Shaping a nanobody to a bacterial plasmid stabilization protein

The site on this bacterial plasmid stabilization protein poses a problem of mixed chemistry. Its mostly helical surface sets leucines, isoleucines and a tyrosine among lysines and a glutamate. A binder has to cover the greasy patches without leaving nearby charges stranded, cut off from both water and a partner. The structures and binding effects described here are plausible, but they are computed predictions, not measurements.

The target sequence is: MKIEIRSSLLKDIKKIQKAQKLRLEEVYLSLKECEEIAQIPNIKKLKGFENFYRIRIGDYRLGLAIEDDMVILLHFLHRKDIYKFFP

The starting nanobody is: QVQLVESGGGSVQAGGSLRLSCAASGQTSSIYAMGWFRQAPGKEREGVAALNTRDGRTYYADSVKGRFTVSLDNAKNTVYLQMNSLKPEDTALYYCAASDLGGFDLLRTEIYDYWGQGTQVTVSA

This is the structural model for those sequences.
């Protein structure tokens, strides 16, 4: 799949411990190789939104949007914090 | 902390070659990517070439593919940029950068936390 990384994601991950960054990198690589978003484990569509999803990565959440066959990575934050900023 | 020192810039005629070097020092065990960026007058800083220091994968801007080669000497913590078939459009201030992230788009400036002072490359027609 085609992936766009927004600057908001890159700002989030600068504050995160290396172990969590590496888990995110694994998921990012899996997203690039997948043909369909439904194949991604631990993904859920956000209630009340048409095109926003999150992927669970341990205690962290990867917030993303899908637009015109592009996956847009927006935020990677702890589950306690992500919904303050995402969507 | 990581310090980056570039060298090897200069002036060359079109068609010529230059080799840039960037030595990293300090807490280098935390570096997962190193890359080269450039900024020409009136333009934004752009990614040129980068590598993942763990698996050796390399990445190039389309404008330099086939002409430039990025490489790493792990023993010296030094990254190189071999620039061949240089064009006037390659004239820019070239920066070395390092990141603790190795799996994202390594040509994006936003992933890099450490930057060198830059070295000038000038290519005359």

Numbering runs sequentially along each chain, not by an antibody scheme. Every residue mentioned below 30 is the target's, and the rest are the binder's. Position 32 lies in the CDR1 loop, and positions 100 to 113 lie in CDR3, which makes most of the contacts. Each trial edits the working design, the best so far, and is compared with it.

The first trial combines Y32→R and F104→G. The binder's Y32 rests against the target's K18 and L22, while F104 covers I5, L24, E25 and Y28. The variant ranks lower and has no reliable modelled pose. Glycine probably leaves the hydrophobic patch bare, and arginine may be repelled by K18.

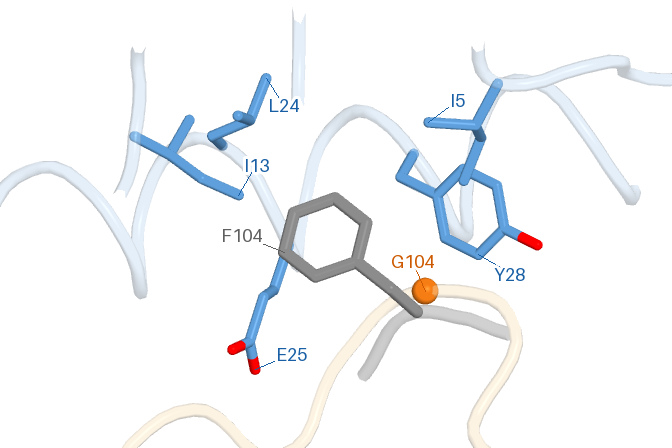
F104→G, overlaid on the earlier pose near I5, L24, E25 and Y28, with the old side chain gray, the new residue orange and target residues blue. Only one of the repeated predictions is pictured each time, with dashes for its possible hydrogen bonds; the text counts only contacts that most of the models share.

Next come L101→I and F104→L. L101 sits against the target's I13 and K21, and F104 spans the patch from I5 to Y28. The pair is predicted to be helpful, and the variant becomes the working design. I101 keeps the same neighbors, while L104 touches only I5 and Y28. Fit may matter more here than breadth of contact, though either edit could supply the gain.

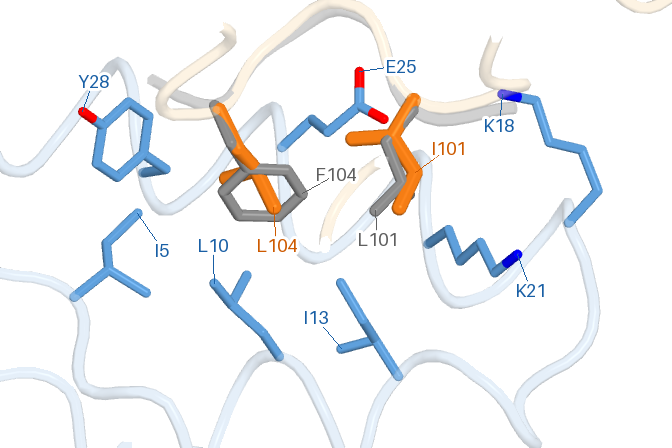
F104→L and L101→I among the target's I5, I13, K21 and Y28.

L104→I is then paired with Y112→S. L104 lies against I5 and Y28, and Y112 only grazes K14. This version ranks lower. I104 trades I5 for L24 and E25, S112 remains marginal, and the binder's D105 and D100 settle against I5 and K21, respectively. Branching closer to the backbone may steer isoleucine away from I5, leaving an acid beside that greasy residue.

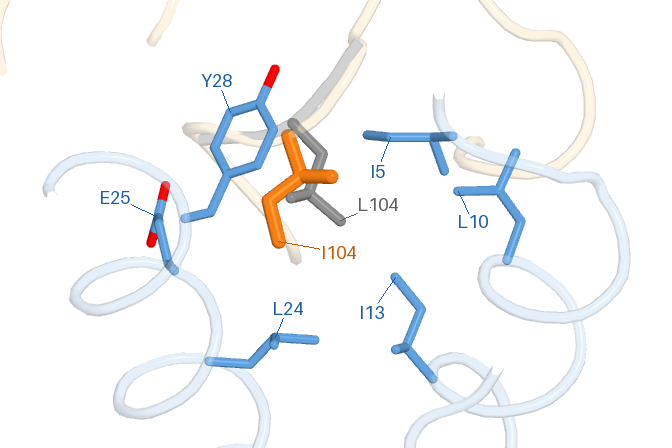
L104→I with the target's I5, L24, E25 and Y28.

The following trial makes Y32→F and E110→S. Y32 leans on K18, while E110 hydrogen bonds to S7, covers L10 and makes a backbone hydrogen bond with K14. The edits are predicted to destabilize the complex greatly, and no dependable pose emerges. Serine is probably too short to do glutamate's work, although losing the tyrosine hydroxyl could also matter.

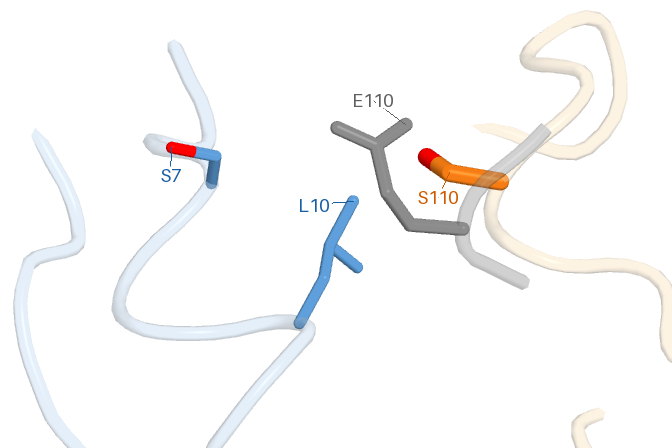
E110→S beside the target's S7 and L10.

D100→N arrives with L104→F. D100 forms a salt bridge with K21 and a backbone hydrogen bond with K18, and L104 contacts I5 and Y28. The combination is predicted to be harmful. N100 offers K21 only a neutral hydrogen bond, while F104 spreads onto I13, L24 and E25, and Y32 gains a hydrogen bond to K18. The broader contact may not repay the lost charge pairing.

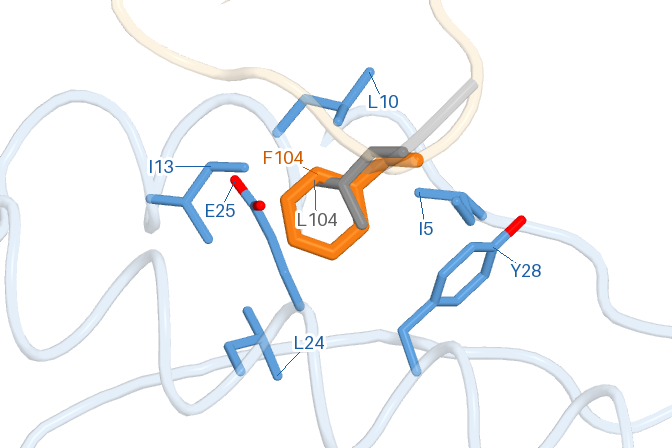
L104→F surrounded by the target's I5, I13, L24, E25 and Y28.

Another trial joins Y32→Q to R108→N. Y32 touches K18, and R108 lies along L10 while hydrogen bonding to S7 and the backbone of I5. The result ranks far lower, with its placement uncertain. Asparagine can make hydrogen bonds, but it probably lacks the reach to replace arginine's.

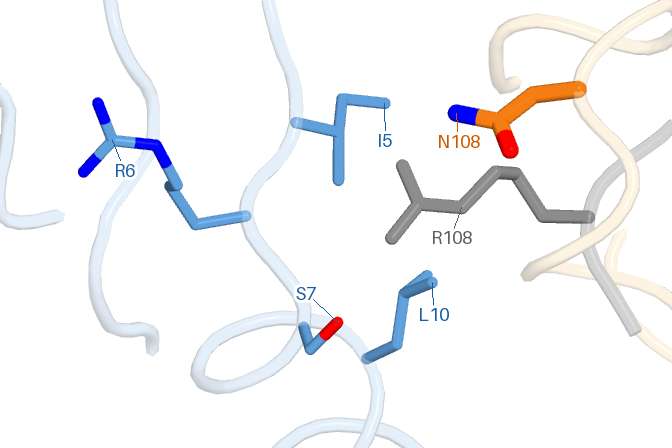
R108→N near the target's I5, S7 and L10.

G102→K and R108→D follow. G102 just brushes E25, whereas R108 engages I5, S7 and L10. These edits are predicted to be very harmful, and the model cannot place the binder with confidence. Aspartate is short and cannot donate arginine's hydrogen bonds, which may outweigh any attraction between the new lysine and E25.

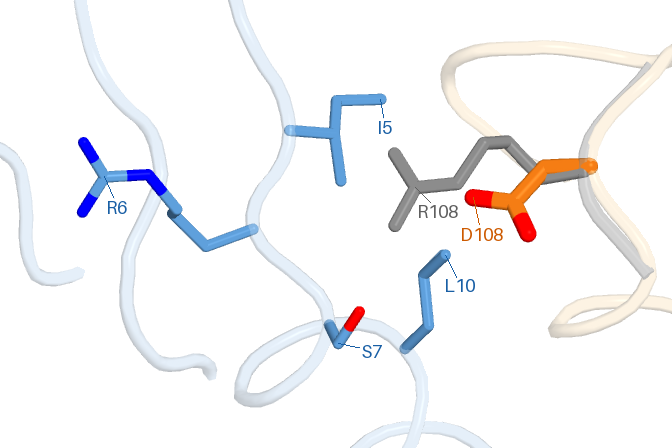
R108→D, overlaid on the earlier pose beside the target's I5, S7 and L10.

G102→Y and E110→W put aromatic rings in place of the glycine near E25 and the glutamate that meets S7, L10 and K14. The variant ranks much lower and yields no trustworthy pose. Either ring could crowd the interface, and tryptophan is unlikely to reproduce the bond to S7.

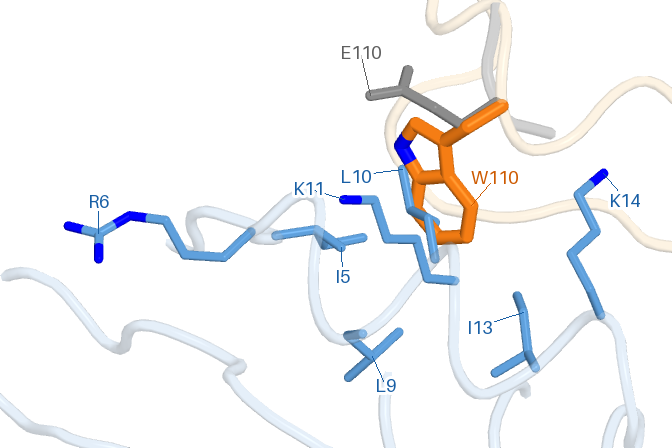
E110→W, overlaid on the earlier pose near the target's L10, K11, I13 and K14.

In the next trial, I101→K replaces the side chain against I13 and K21, and I111→L alters one touching L10. Together they are predicted to destabilize the complex severely. The binding geometry is unresolved, but a positive charge between hydrophobic I13 and positive K21 seems a likelier problem than the isomer swap.

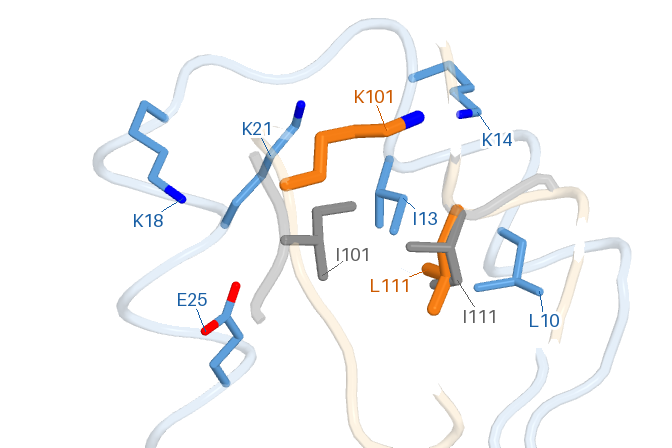
I101→K and I111→L, overlaid on the earlier pose with the target's L10, I13 and K21.

I101→V is tried with G102→F, changing the contact with I13 and K21 and the neighboring glycine close to E25. The design ranks far lower, without a convincing pose. Valine may leave a gap, while phenylalanine may demand room that the loop lacks.

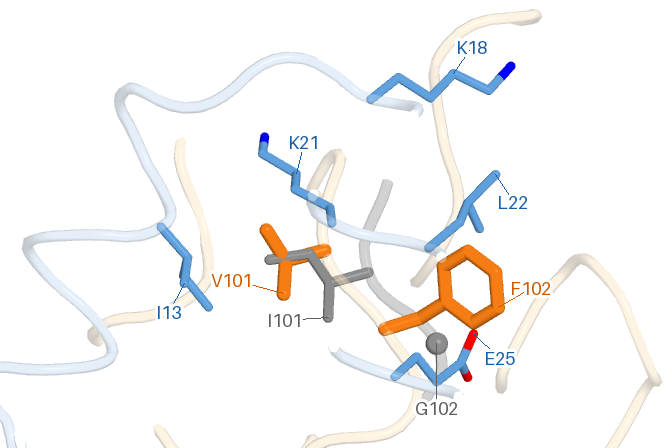
I101→V and G102→F facing the target's I13, K21 and E25.

Then come D100→E and Y112→P. D100 pairs with K21 and bonds through the backbone to K18, while Y112 skims K14. The pair is predicted to be strongly harmful, and no clear pose results. Glutamate keeps the charge but moves it outward, and proline restricts the backbone, so either might disturb CDR3.

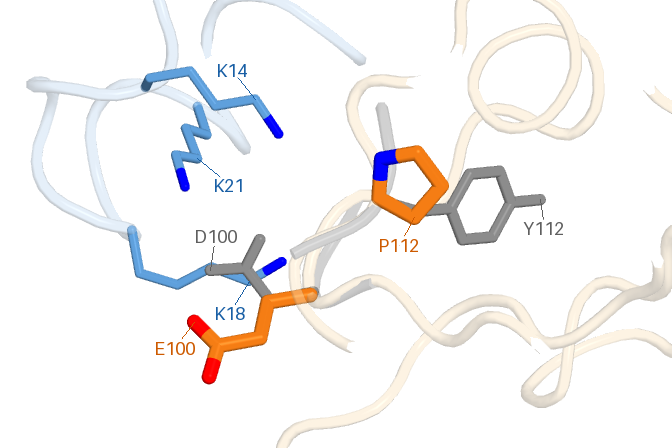
D100→E and Y112→P, overlaid on the earlier pose by the target's K14, K18 and K21.

G103→L is combined with D113→W. G103 makes a backbone hydrogen bond to E25, and D113 forms a salt bridge with K14. This variant ranks lower. L103 keeps its bond and presses against E25 and L29, and Y32 gains a hydrogen bond to K18. W113 merely rests on K14, however, and E110 loses its backbone bond to that lysine. The polar losses around K14 may exceed the value of the added packing.

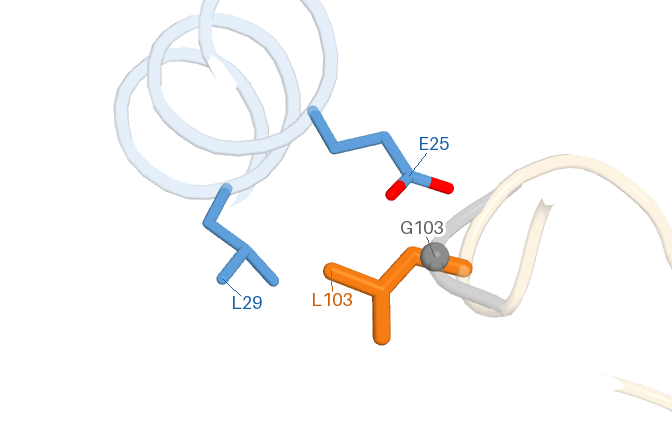
G103→L next to the target's E25 and L29.

Another pairing is G102→Y with L104→F, at the glycine grazing E25 and the leucine against I5 and Y28. It is predicted to be highly harmful and gives no credible pose. F104 has been compatible with a defined pose before, so suspicion falls on the tyrosine, or on crowding between the rings.

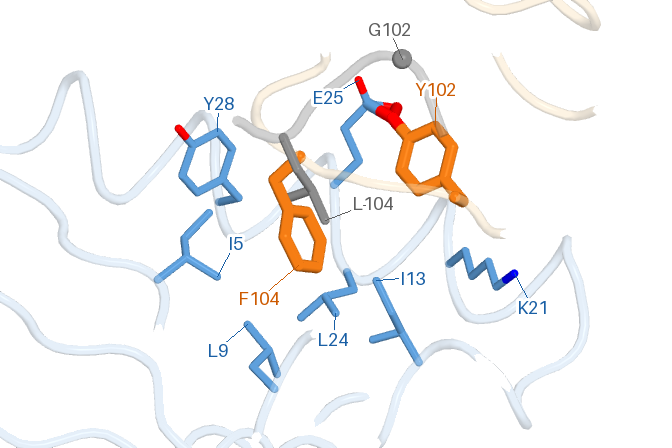
L104→F and G102→Y with the target's I5, K21, E25 and Y28.

D105→M and E110→G alter a residue that scarcely reaches I5 and one that engages S7, L10 and K14. The design ranks much lower, and its position on the target is unclear. Glycine removes the side chain serving S7 and L10, a plausible cost, though methionine's share is unknown.

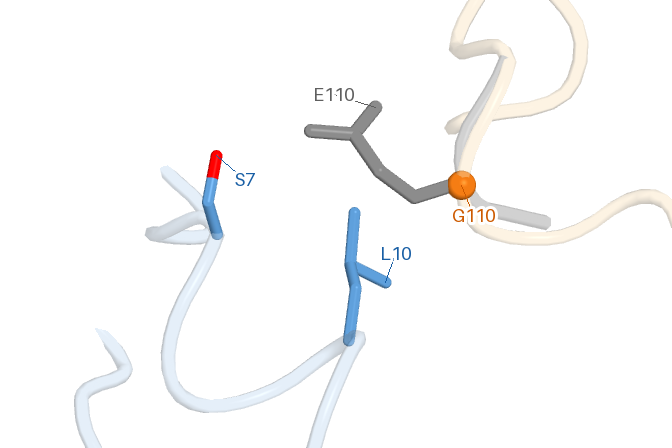
E110→G, overlaid on the earlier pose near the target's S7 and L10.

R108→K and I111→K come next. Both original residues touch L10, and R108 also hydrogen bonds to I5 and S7. The edits are predicted to destabilize the complex sharply, leaving no reliable pose. Lysine preserves arginine's charge but not its flat array of hydrogen bond donors, and K111 would bring charge to a greasy contact.

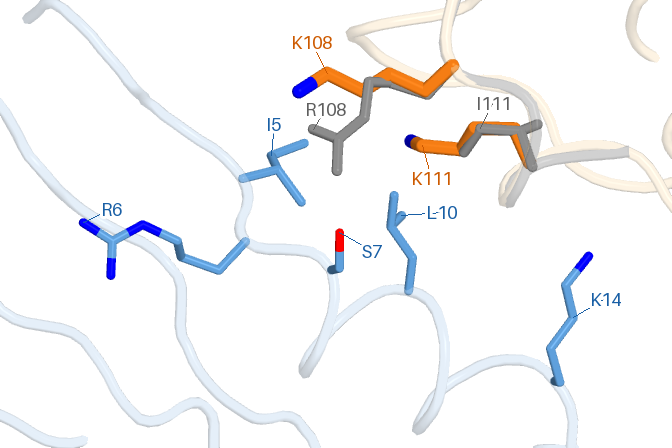
R108→K and I111→K, overlaid on the earlier pose with the target's I5, S7 and L10.

Y32→P is then tested with G103→S. Y32 lies against K18, and G103 holds E25 through a backbone hydrogen bond. The pair is predicted to stabilize the complex substantially, and the variant becomes the working design. S103 keeps the backbone bond, adds a side-chain hydrogen bond to E25 and nestles against E25 and Y28. P32 makes no lasting contact with the target.

The binder also shifts. D100 gives up its salt bridge with K21 and rests on K18, I101 leaves I13 and reaches E25, E110 leans onto K14, and R108 loses its bond to the I5 backbone. A small hydroxyl seems well suited to the target's glutamate, but proline may also enable the new seating, and their effects cannot be separated.

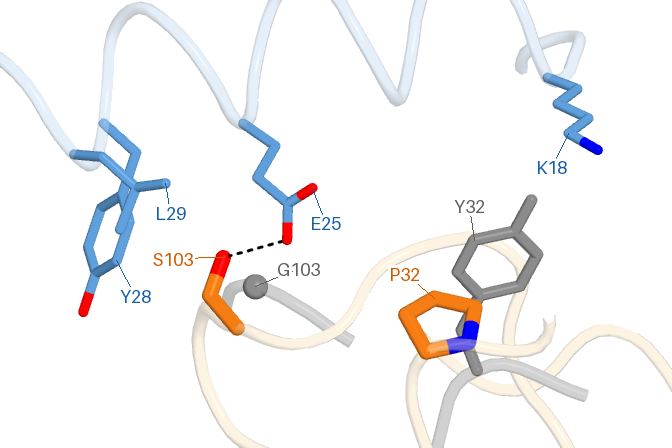
G103→S and Y32→P with the target's K18, E25 and Y28.

On this design, G102→R accompanies L104→M. G102 now has a backbone hydrogen bond to E25, and L104 still contacts I5 and Y28. The variant ranks far lower. R102 keeps the backbone bond but forms no salt bridge, and M104 extends onto I13, L24 and E25. The contacts alone do not explain the drop, though the loop may need glycine's backbone freedom.

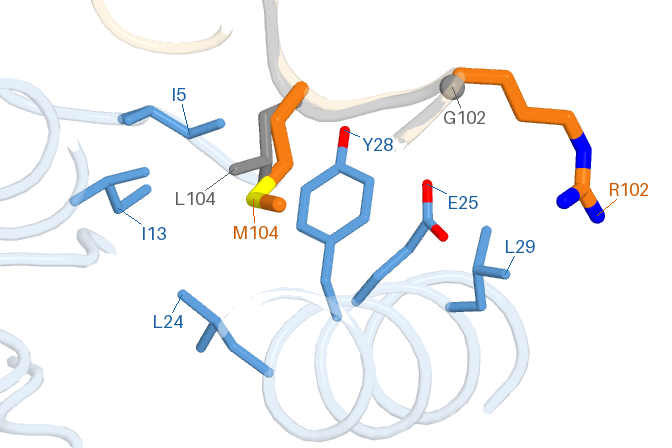
L104→M and G102→R among the target's I5, I13, L24, E25 and Y28.

D100→Y and G102→K change the residue resting on K18 and the glycine bonded to E25. The pair is predicted to be very harmful. Both contacts survive, so they offer no explanation. Removing an acid and adding a base may be unfavorable near so many target lysines, or the loop may be strained.

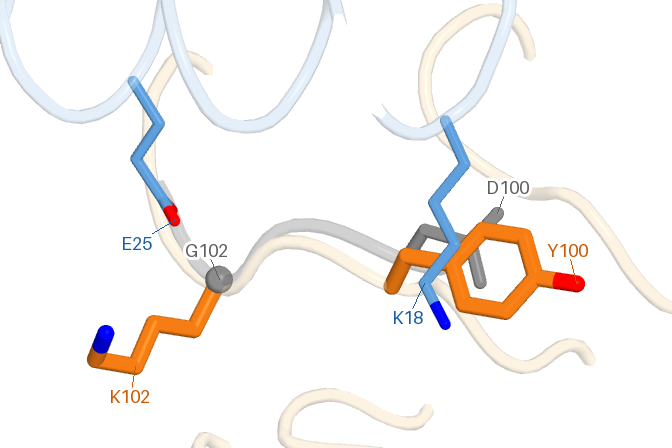
D100→Y and G102→K beside the target's K18 and E25.

I101→W is tried alongside S103→V. I101 lies against K21, L22 and E25, while S103 hydrogen bonds to E25 and touches Y28. This design ranks much lower. W101 sits against I13, K18 and K21, and V103 retains the backbone bond but loses the side-chain bond and the Y28 contact. G102 also releases E25. The binder's R54 gains a salt bridge to E25, and D100 and L104 add contacts, but these apparently cannot offset the disrupted hydrogen bonding.

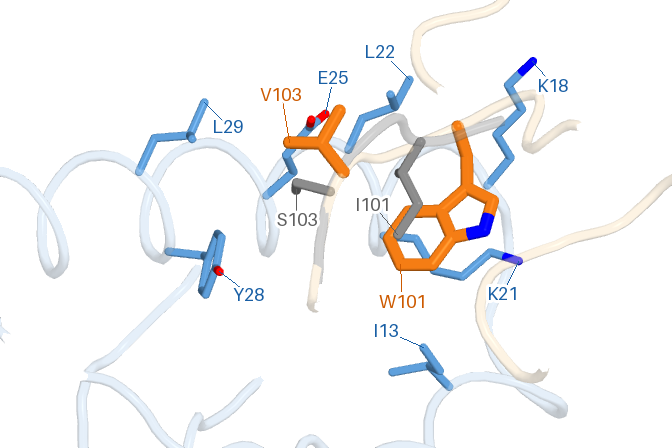
I101→W and S103→V with the target's I13, K18, K21, E25 and Y28.

The best design overall carries Y32→P, L101→I, G103→S and F104→L. It ranks far higher than the start, and its predicted interface is moderately confident.

Its sequence is: QVQLVESGGGSVQAGGSLRLSCAASGQTSSIPAMGWFRQAPGKEREGVAALNTRDGRTYYADSVKGRFTVSLDNAKNTVYLQMNSLKPEDTALYYCAASDIGSLDLLRTEIYDYWGQGTQVTVSA

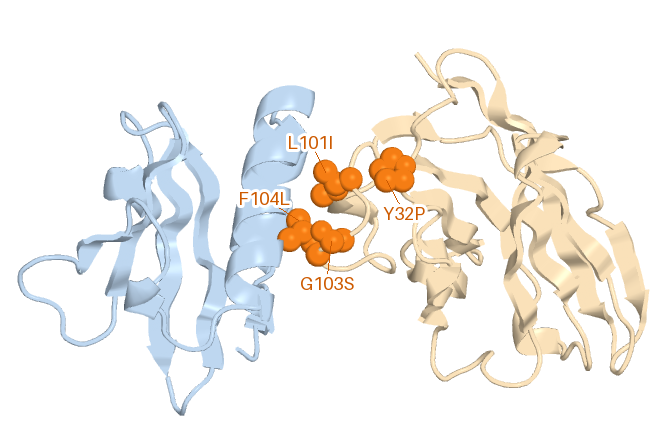
The whole final complex, with the target pale blue, the binder pale orange and side chains that differ from the start as orange spheres.

Because every trial changed two residues, the preferences at individual positions remain inferences. The predictions favor a compact CDR3 segment wrapped around the target's E25, with glycine at 102 bonding through its backbone and a small hydroxyl at 103 adding a side-chain bond. On either side they favor medium aliphatic residues: isoleucine at 101 against K21, L22 and E25, and leucine at 104 against I5 and Y28. Proline at 32 belongs to the favored combination without holding the target directly.

Around that core, the predictions favor keeping the long side chains of R108 and E110 over the target's L10, and acids near its lysines, with D100 against K18, E110 against K14 and D113 paired with K21. They argue against large side chains at 102, lysine at the hydrophobic positions 101 and 111, and shortening 108 or 110. They also discourage adding bulk simply to touch more of the target, since variants with broader contacts at 104 ranked lower.